# Designing a minibinder for a tetratricopeptide-like helical protein

The target is a tetratricopeptide-like helical protein from rosids.

Target sequence: MATATAASFNKIERAHQMYREGRYEEALGYYTEALAVAKTKPQKIALHSNRAACYLKLHHFKKAAEECTSVLELDHKHTGALMLRAQTLVTLKEYNSALFDVNQLIELNPNSEVYHNLHARLKTQVVYHFISIWL

Starting minibinder: DEEDRDDFWAVFDEFDAEEAFEELLDEELEEMIMQLLKRGSNGDDREAAKRLLKSLRRSRRKLRRRLRRR

Folding the sequences together gives this model.
Amino acid sequence: MATATAASFNKIERAHQMYREGRYEEALGYYTEALAVAKTKPQKIALHSNRAACYLKLHHFKKAAEECTSVLELDHKHTGALMLRAQTLVTLKEYNSALFDVNQLIELNPNSEVYHNLHARLKTQVVYHFISIWL
Amino acid sequence: DEEDRDDFWAVFDEFDAEEAFEELLDEELEEMIMQLLKRGSNGDDREAAKRLLKSLRRSRRKLRRRLRRR
């Protein structure tokens, strides 16, 4: 197992601070540098997830979805990536694909009130989107 | 080994993603309601849209309070 250097830890901590301050492009840059040297699967998953979150905040929705897909290729049960990809798909008006991701979340935790609430809200949004097309 | 754990490397957690998703859905619905109101909705459609908007804003405030308590 590869260990991160002290310089890598400093970059990650700085990137986290930038993200929490809303400095998403700067955080994205540091996460990208860290990903280029990431050695382990958990590190790659976390860094792809962080980049996806940055891209979503920056309204780079296609790139955010691509990063979520990269996470899910490494860990198909990654709830954060399913959430972000579903969110990105809603923004792209791909509601059936977003429903698929939310259904996966429910399969992973059938008792989650949050996931069931998201599913119900998403179903409602699909109905209103369909109605808006007719208006 | 502990420094290689997901919680050190990851910046977001499930609560941040859940909140962002719920806010997105509510934001899109609110935009749709506002468009209906601006397009000169008739009295019945206008009142229905206002009721829906009020309910939506109440739900959003309730969710934000719940997440703050965690």

All structures and binding outcomes here come from computation, and none has been measured.

## The binder's N-terminal loop

Q: What does F8->L/E14->Q/F21->H do to the starting binder?

A: It is predicted to weaken binding. The model places neither sequence confidently, so contacts cannot say why. The starting design remains the parent, the best so far.

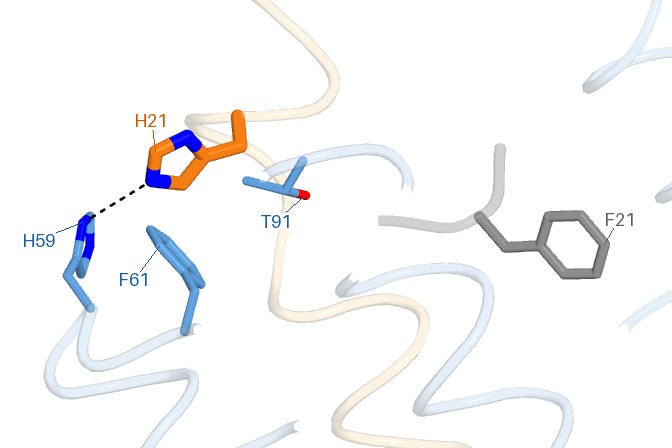
F21->H near target H59, F61 and T91, with the old side chain gray, the new one orange and target residues blue. The close-ups each come from a single predicted structure, whose polar contacts are dashed; a bond that most other predictions lack is treated as absent in the text.

Q: How does F12->K fare?

A: The calculation favors it, and it becomes the parent. The binder now has a defined pose, though K12 makes no lasting target contact. Replacing an aromatic ring with a charge may discourage competing arrangements.

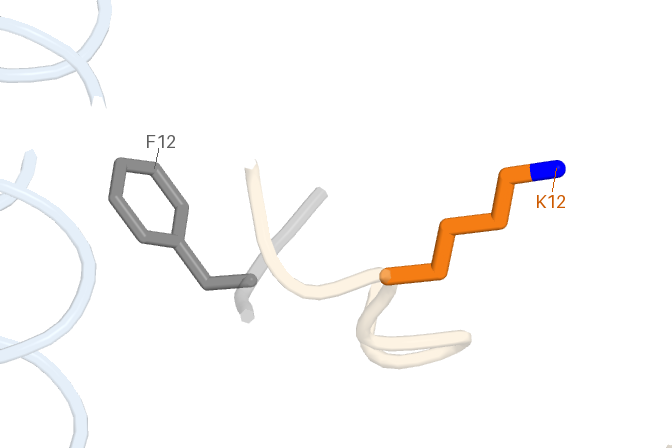
F12->K, with no target residue close enough to draw.

Q: What about D6->I/A10->L/V11->L/L24->N?

A: This variant is predicted to be damaging and is dropped. The pose becomes uncertain. In the parent, V11 rests on target H16, Y19 and N50, and L24 on target Q87 and V90. Enlarging the first or making the second polar could spoil the fit.

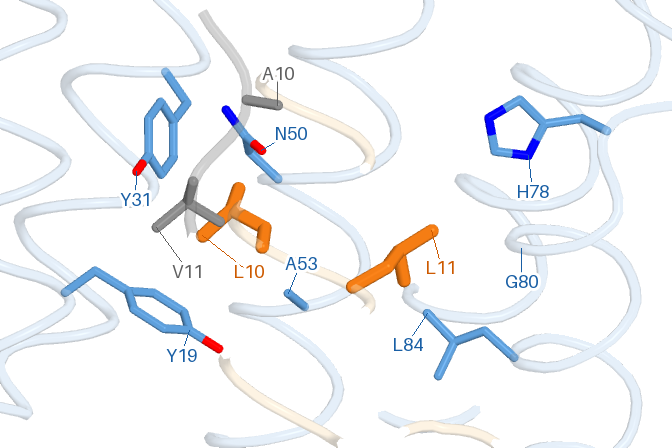
V11->L/A10->L near target Y19, Y31, N50 and A53.

Q: What follows from W9->F/M32->S/R65->A?

A: Affinity is expected to rise, and all three mutations carry forward. Binder F9 only grazes target A46 and N50, where W9 packed broadly. On helix 1, S32 keeps methionine's contact with target Y128, gives up H129 and hydrogen-bonds to Q125. Binder L25 also gains target L122, while position 65 stays off the interface. The new hydrogen bond may help, but its effect is not isolated.

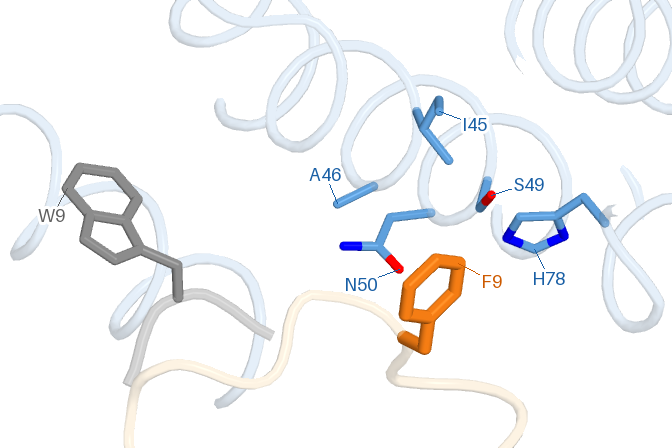
W9->F near target I45, A46 and N50.

## Helix 1 and the adjoining loop

Q: How does the model treat F9->L/F21->V/D26->L/E28->Q?

A: It predicts weaker binding, so the parent stays. No reliable pose emerges. The parent's F21 sits in a largely hydrophobic pocket of target M83, A86, Q87, V90, V102 and L118, which valine would probably underfill. The mutations also remove the charges behind two salt bridges, D26 to target R121 and E28 to target K93.

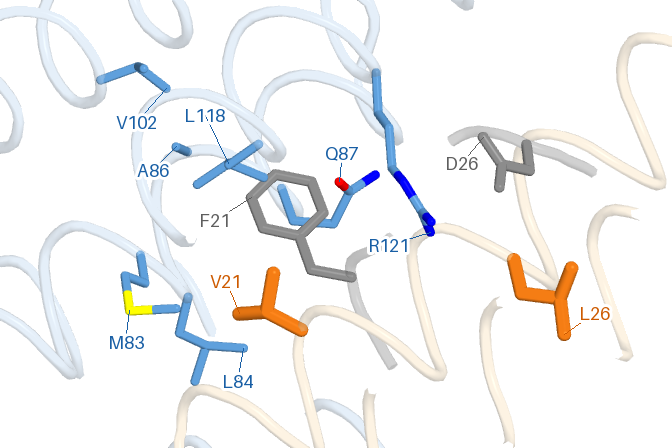
F21->V/D26->L near target M83, V102, L118 and R121.

Q: And D7->N/A10->D/E18->M/L29->Q?

A: The calculation disfavors this set, and it is left behind. The pose shifts, and binder F8 moves from target I12 to Y19. M18 touches target M83 and V114 just as glutamate did. Q29 hydrogen-bonds to the backbone of target R121, but loses leucine's packing on T124 and the backbone bond to Q125, possibly a poor exchange.

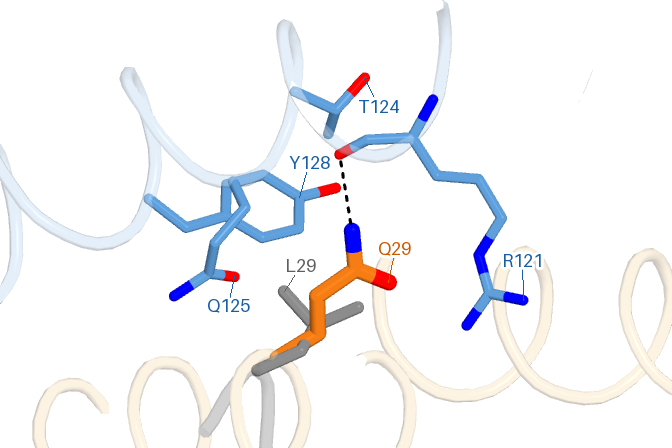
L29->Q among target R121, T124, Q125 and Y128.

Q: What happens with V11->M/E18->I/F21->Y?

A: By the model, this variant is far less likely to bind, and it is discarded. It has no dependable pose. All three positions touch the target in the parent, so any could matter, though tyrosine notably brings a hydroxyl to the greasy F21 pocket.

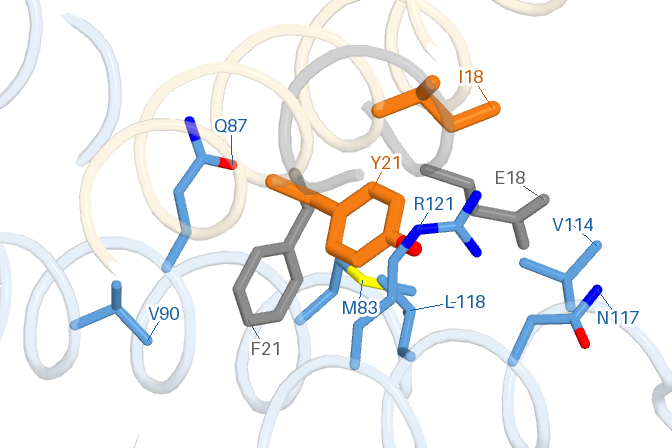
F21->Y/E18->I near target M83, V90, V114 and L118.

Q: Does D6->T/A10->H make a difference?

A: It is predicted to be tolerated, with no real gain, so the parent stands. T6 picks up target P42, and H10 packs on target A46 where alanine only brushed H16 and N50. These added loop contacts seem to count for little.

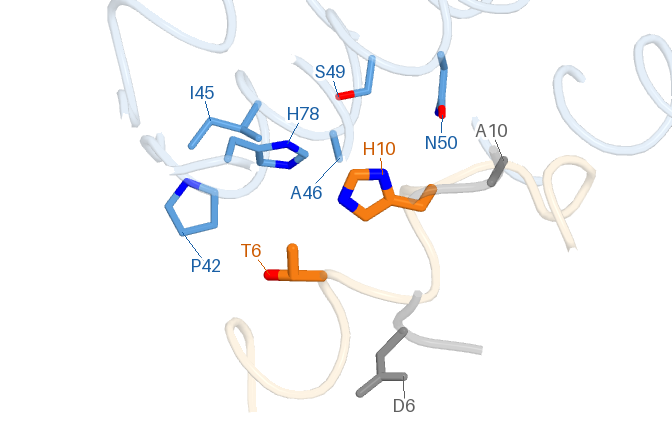
A10->H/D6->T near target P42, A46 and N50.

Q: What does A17->L do alone?

A: It is expected to reduce affinity sharply and is not adopted. The model can no longer place the binder with confidence. A17, just before helix 1, lightly touches target M83 and Q87, so a bulkier side chain may be hard to accommodate in this parent.

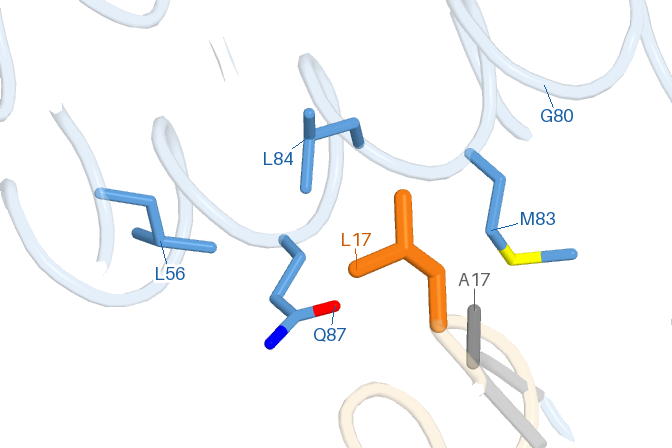
A17->L near target G80, M83, L84 and Q87.

Q: Where does E14->Q/F21->L lead?

A: Binding is predicted to weaken, and the parent is kept. Position 14 has no stable contact either way. L21 holds most of the pocket but no longer reaches target V102, suggesting that leucine fills it less well than phenylalanine. A new hydrogen bond from binder S59 to target R121 does not make up the difference.

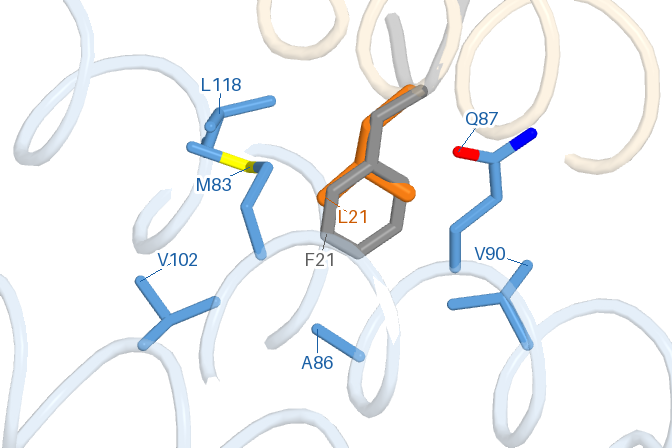
F21->L among target M83, A86, V90, V102 and L118.

## The target-facing side of helix 1

Q: What is the effect of E28->A?

A: This mutation is predicted to be advantageous and joins the parent. Glutamate made a salt bridge to target K93 and a hydrogen bond to Y95, whereas alanine packs on target Y95 and Q125. Exposed polar bonds often gain little over contact with water, and a small helix-friendly residue may sit more comfortably here.

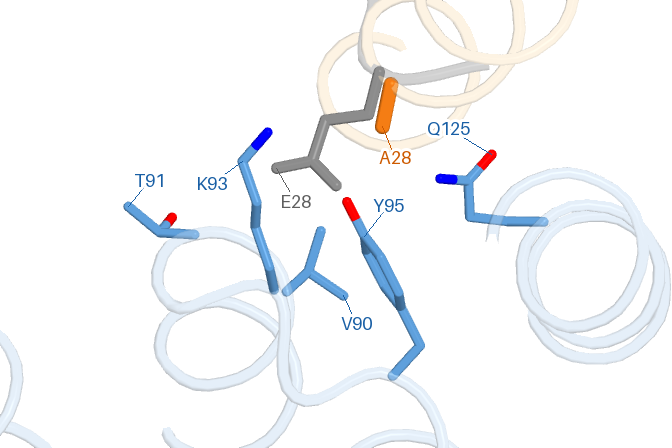
E28->A near target K93, Y95 and Q125.

Q: What comes of F15->Y/L25->V/A49->R/L52->E?

A: The calculation strongly disfavors it, so nothing carries forward. The pose is unresolved. Valine shortens a side chain that lay against target V90, L118, R121 and L122. On helix 2, positions 49 and 52 become charged beside the ring of target Y128. Either could be costly.

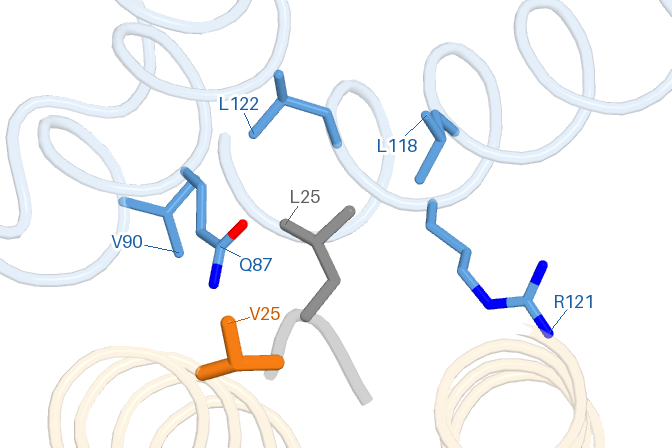
L25->V near target V90, L118, R121 and L122.

Q: How does F21->Y behave on its own?

A: It is predicted to be severely damaging, and F21 stays. One added hydroxyl is enough to leave the pose uncertain. The pocket probably offers that group too little room or no hydrogen-bond partner.

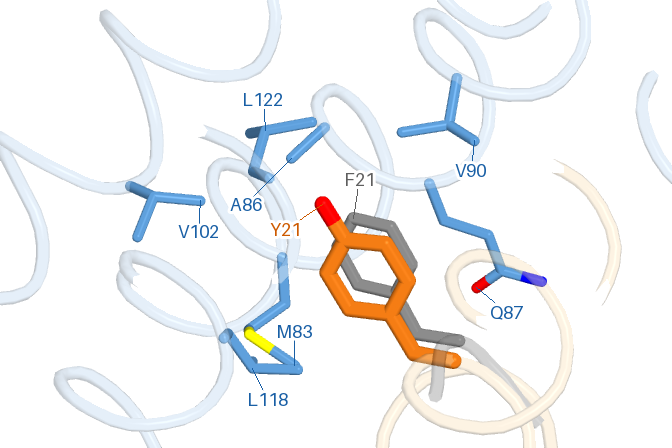
F21->Y among target M83, A86, V90, V102 and L118.

Q: What about F8->L/I33->N?

A: A large drop in affinity is expected, and the pair is set aside. L8 keeps target F9 and the backbone bond to H16 but loses I12. N33 still touches target Y128, though a polar amide is probably a poorer partner for that ring than isoleucine. Binder L29 also loses target T124.

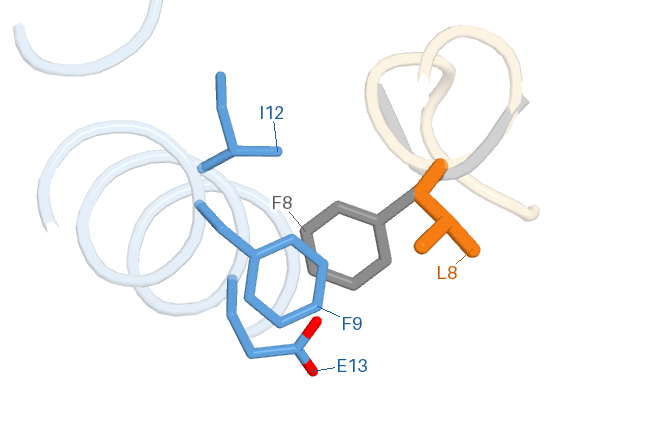
F8->L near target F9, I12 and E13.

## The two ends of the target

Q: How is L36->I/D45->L received?

A: It is predicted to strengthen binding and becomes the parent. I36 keeps target Y128 and I131 and adds S132 and L135. On helix 2, L45 packs on target I131 and L135, where aspartate had no lasting contact. This wider hydrophobic patch plausibly outweighs binder R39's lost hydrogen bonds to the target backbone.

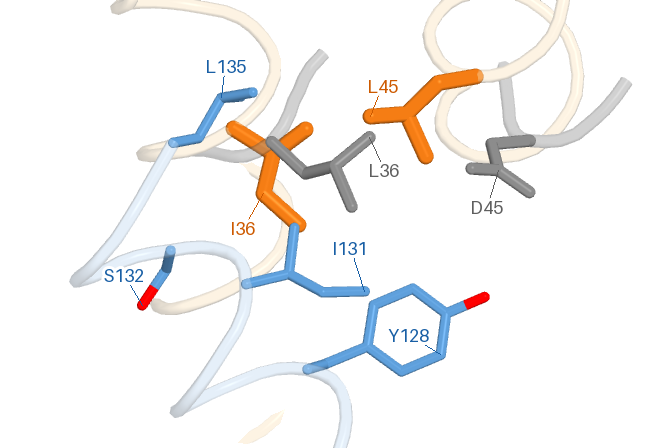
L36->I/D45->L beside target Y128, I131, S132 and L135.

Q: What does F8->L do by itself?

A: Predicted binding is essentially unchanged, and F8 is retained. Leucine trades target I12 for target F9 while keeping the backbone bond to H16. This points to I33->N as the main cost in the earlier pair, although the parent has since changed.

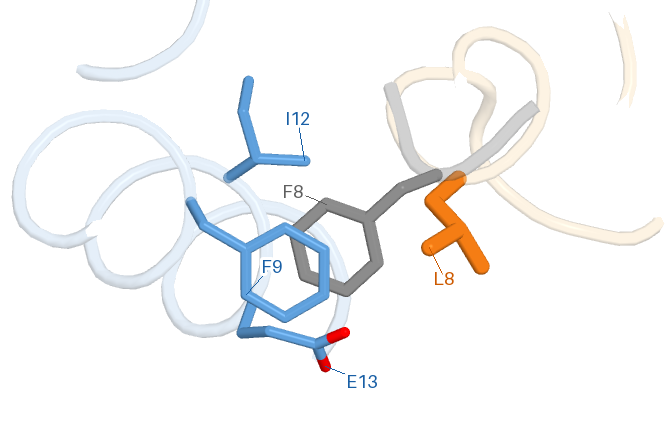
F8->L beside target F9, I12 and E13.

## The helices around target R121

Q: What happens with E18->D/L25->F/S59->Y?

A: The model finds binding much less likely, and the parent holds. No trustworthy pose results. Aspartate has less reach than E18 toward target M83 and V114, while the rings at 25 and 59 may crowd the area around target R121.

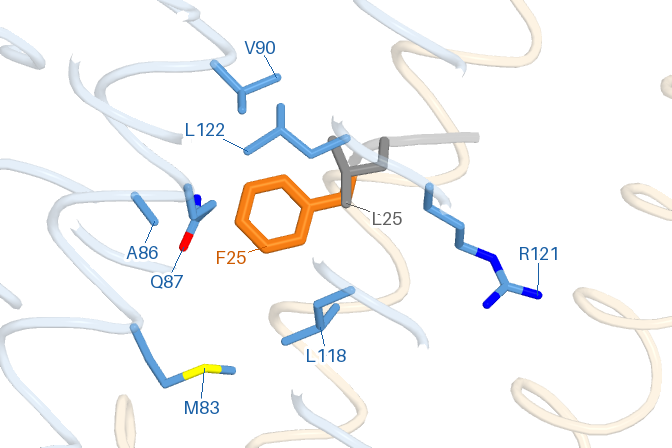
L25->F near target V90, L118, R121 and L122.

Q: And with A17->L/E22->M/L25->I/S59->G?

A: This combination is expected to enhance affinity and is kept. M22 extends glutamate's contact with target R121 to N117 and L118. I25 releases L118 but retains V90, R121 and L122, and G59 loses serine's slight touch on R121. Methionine's broader packing may help, though no mutation is isolated. L17 only skims target M83 and Q87, and the contacts do not explain why it is accepted here after its poor showing alone.

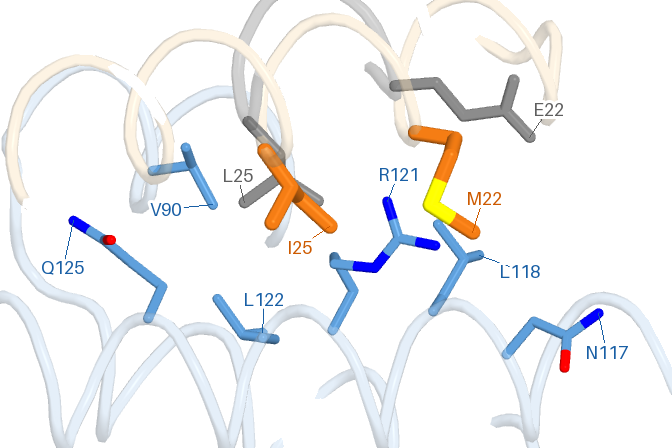
L25->I/E22->M near target V90, N117, L118, R121 and L122.

## What this target wants

That last variant is the best overall, with a confidently modelled interface and far better predicted binding than the start.

Final minibinder: DEEDRDDFFAVKDEFDLEEAFMELIDEALEESIMQILKRGSNGDLREAAKRLLKSLRRGRRKLRARLRRR

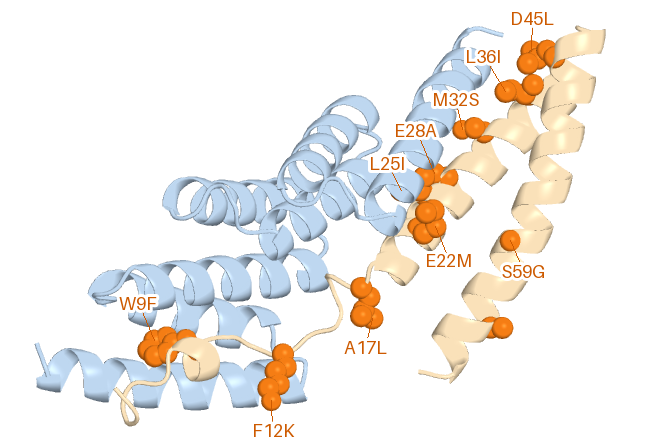
The final complex, target pale blue and binder pale orange, with side chains that differ from the start as orange spheres.

The predictions favor a mostly hydrophobic face on binder helix 1. F21 fills the pocket around target M83, V90, V102 and L118, with L24, M22 and a medium-sized aliphatic residue at 25 alongside. Alanine is preferred to glutamate at 28. Further along, L29, I33 and I36, with L45 and L52 from helix 2, cover the target surface around Y128 and I131.

The best design pairs this packing with a few polar contacts: D26 to target R121, S32 to target Q125, and the backbones of binder F8, F9 and V11 to target H16 and N50.

The calculations argue most clearly against tyrosine at 21, and every other replacement there also appears in a disfavored variant. Valine or phenylalanine at 25 and polar residues at 24, 29, 33 or 52 look risky, though these were tried only in combinations. Leucine at 17 is favored only with accompanying mutations.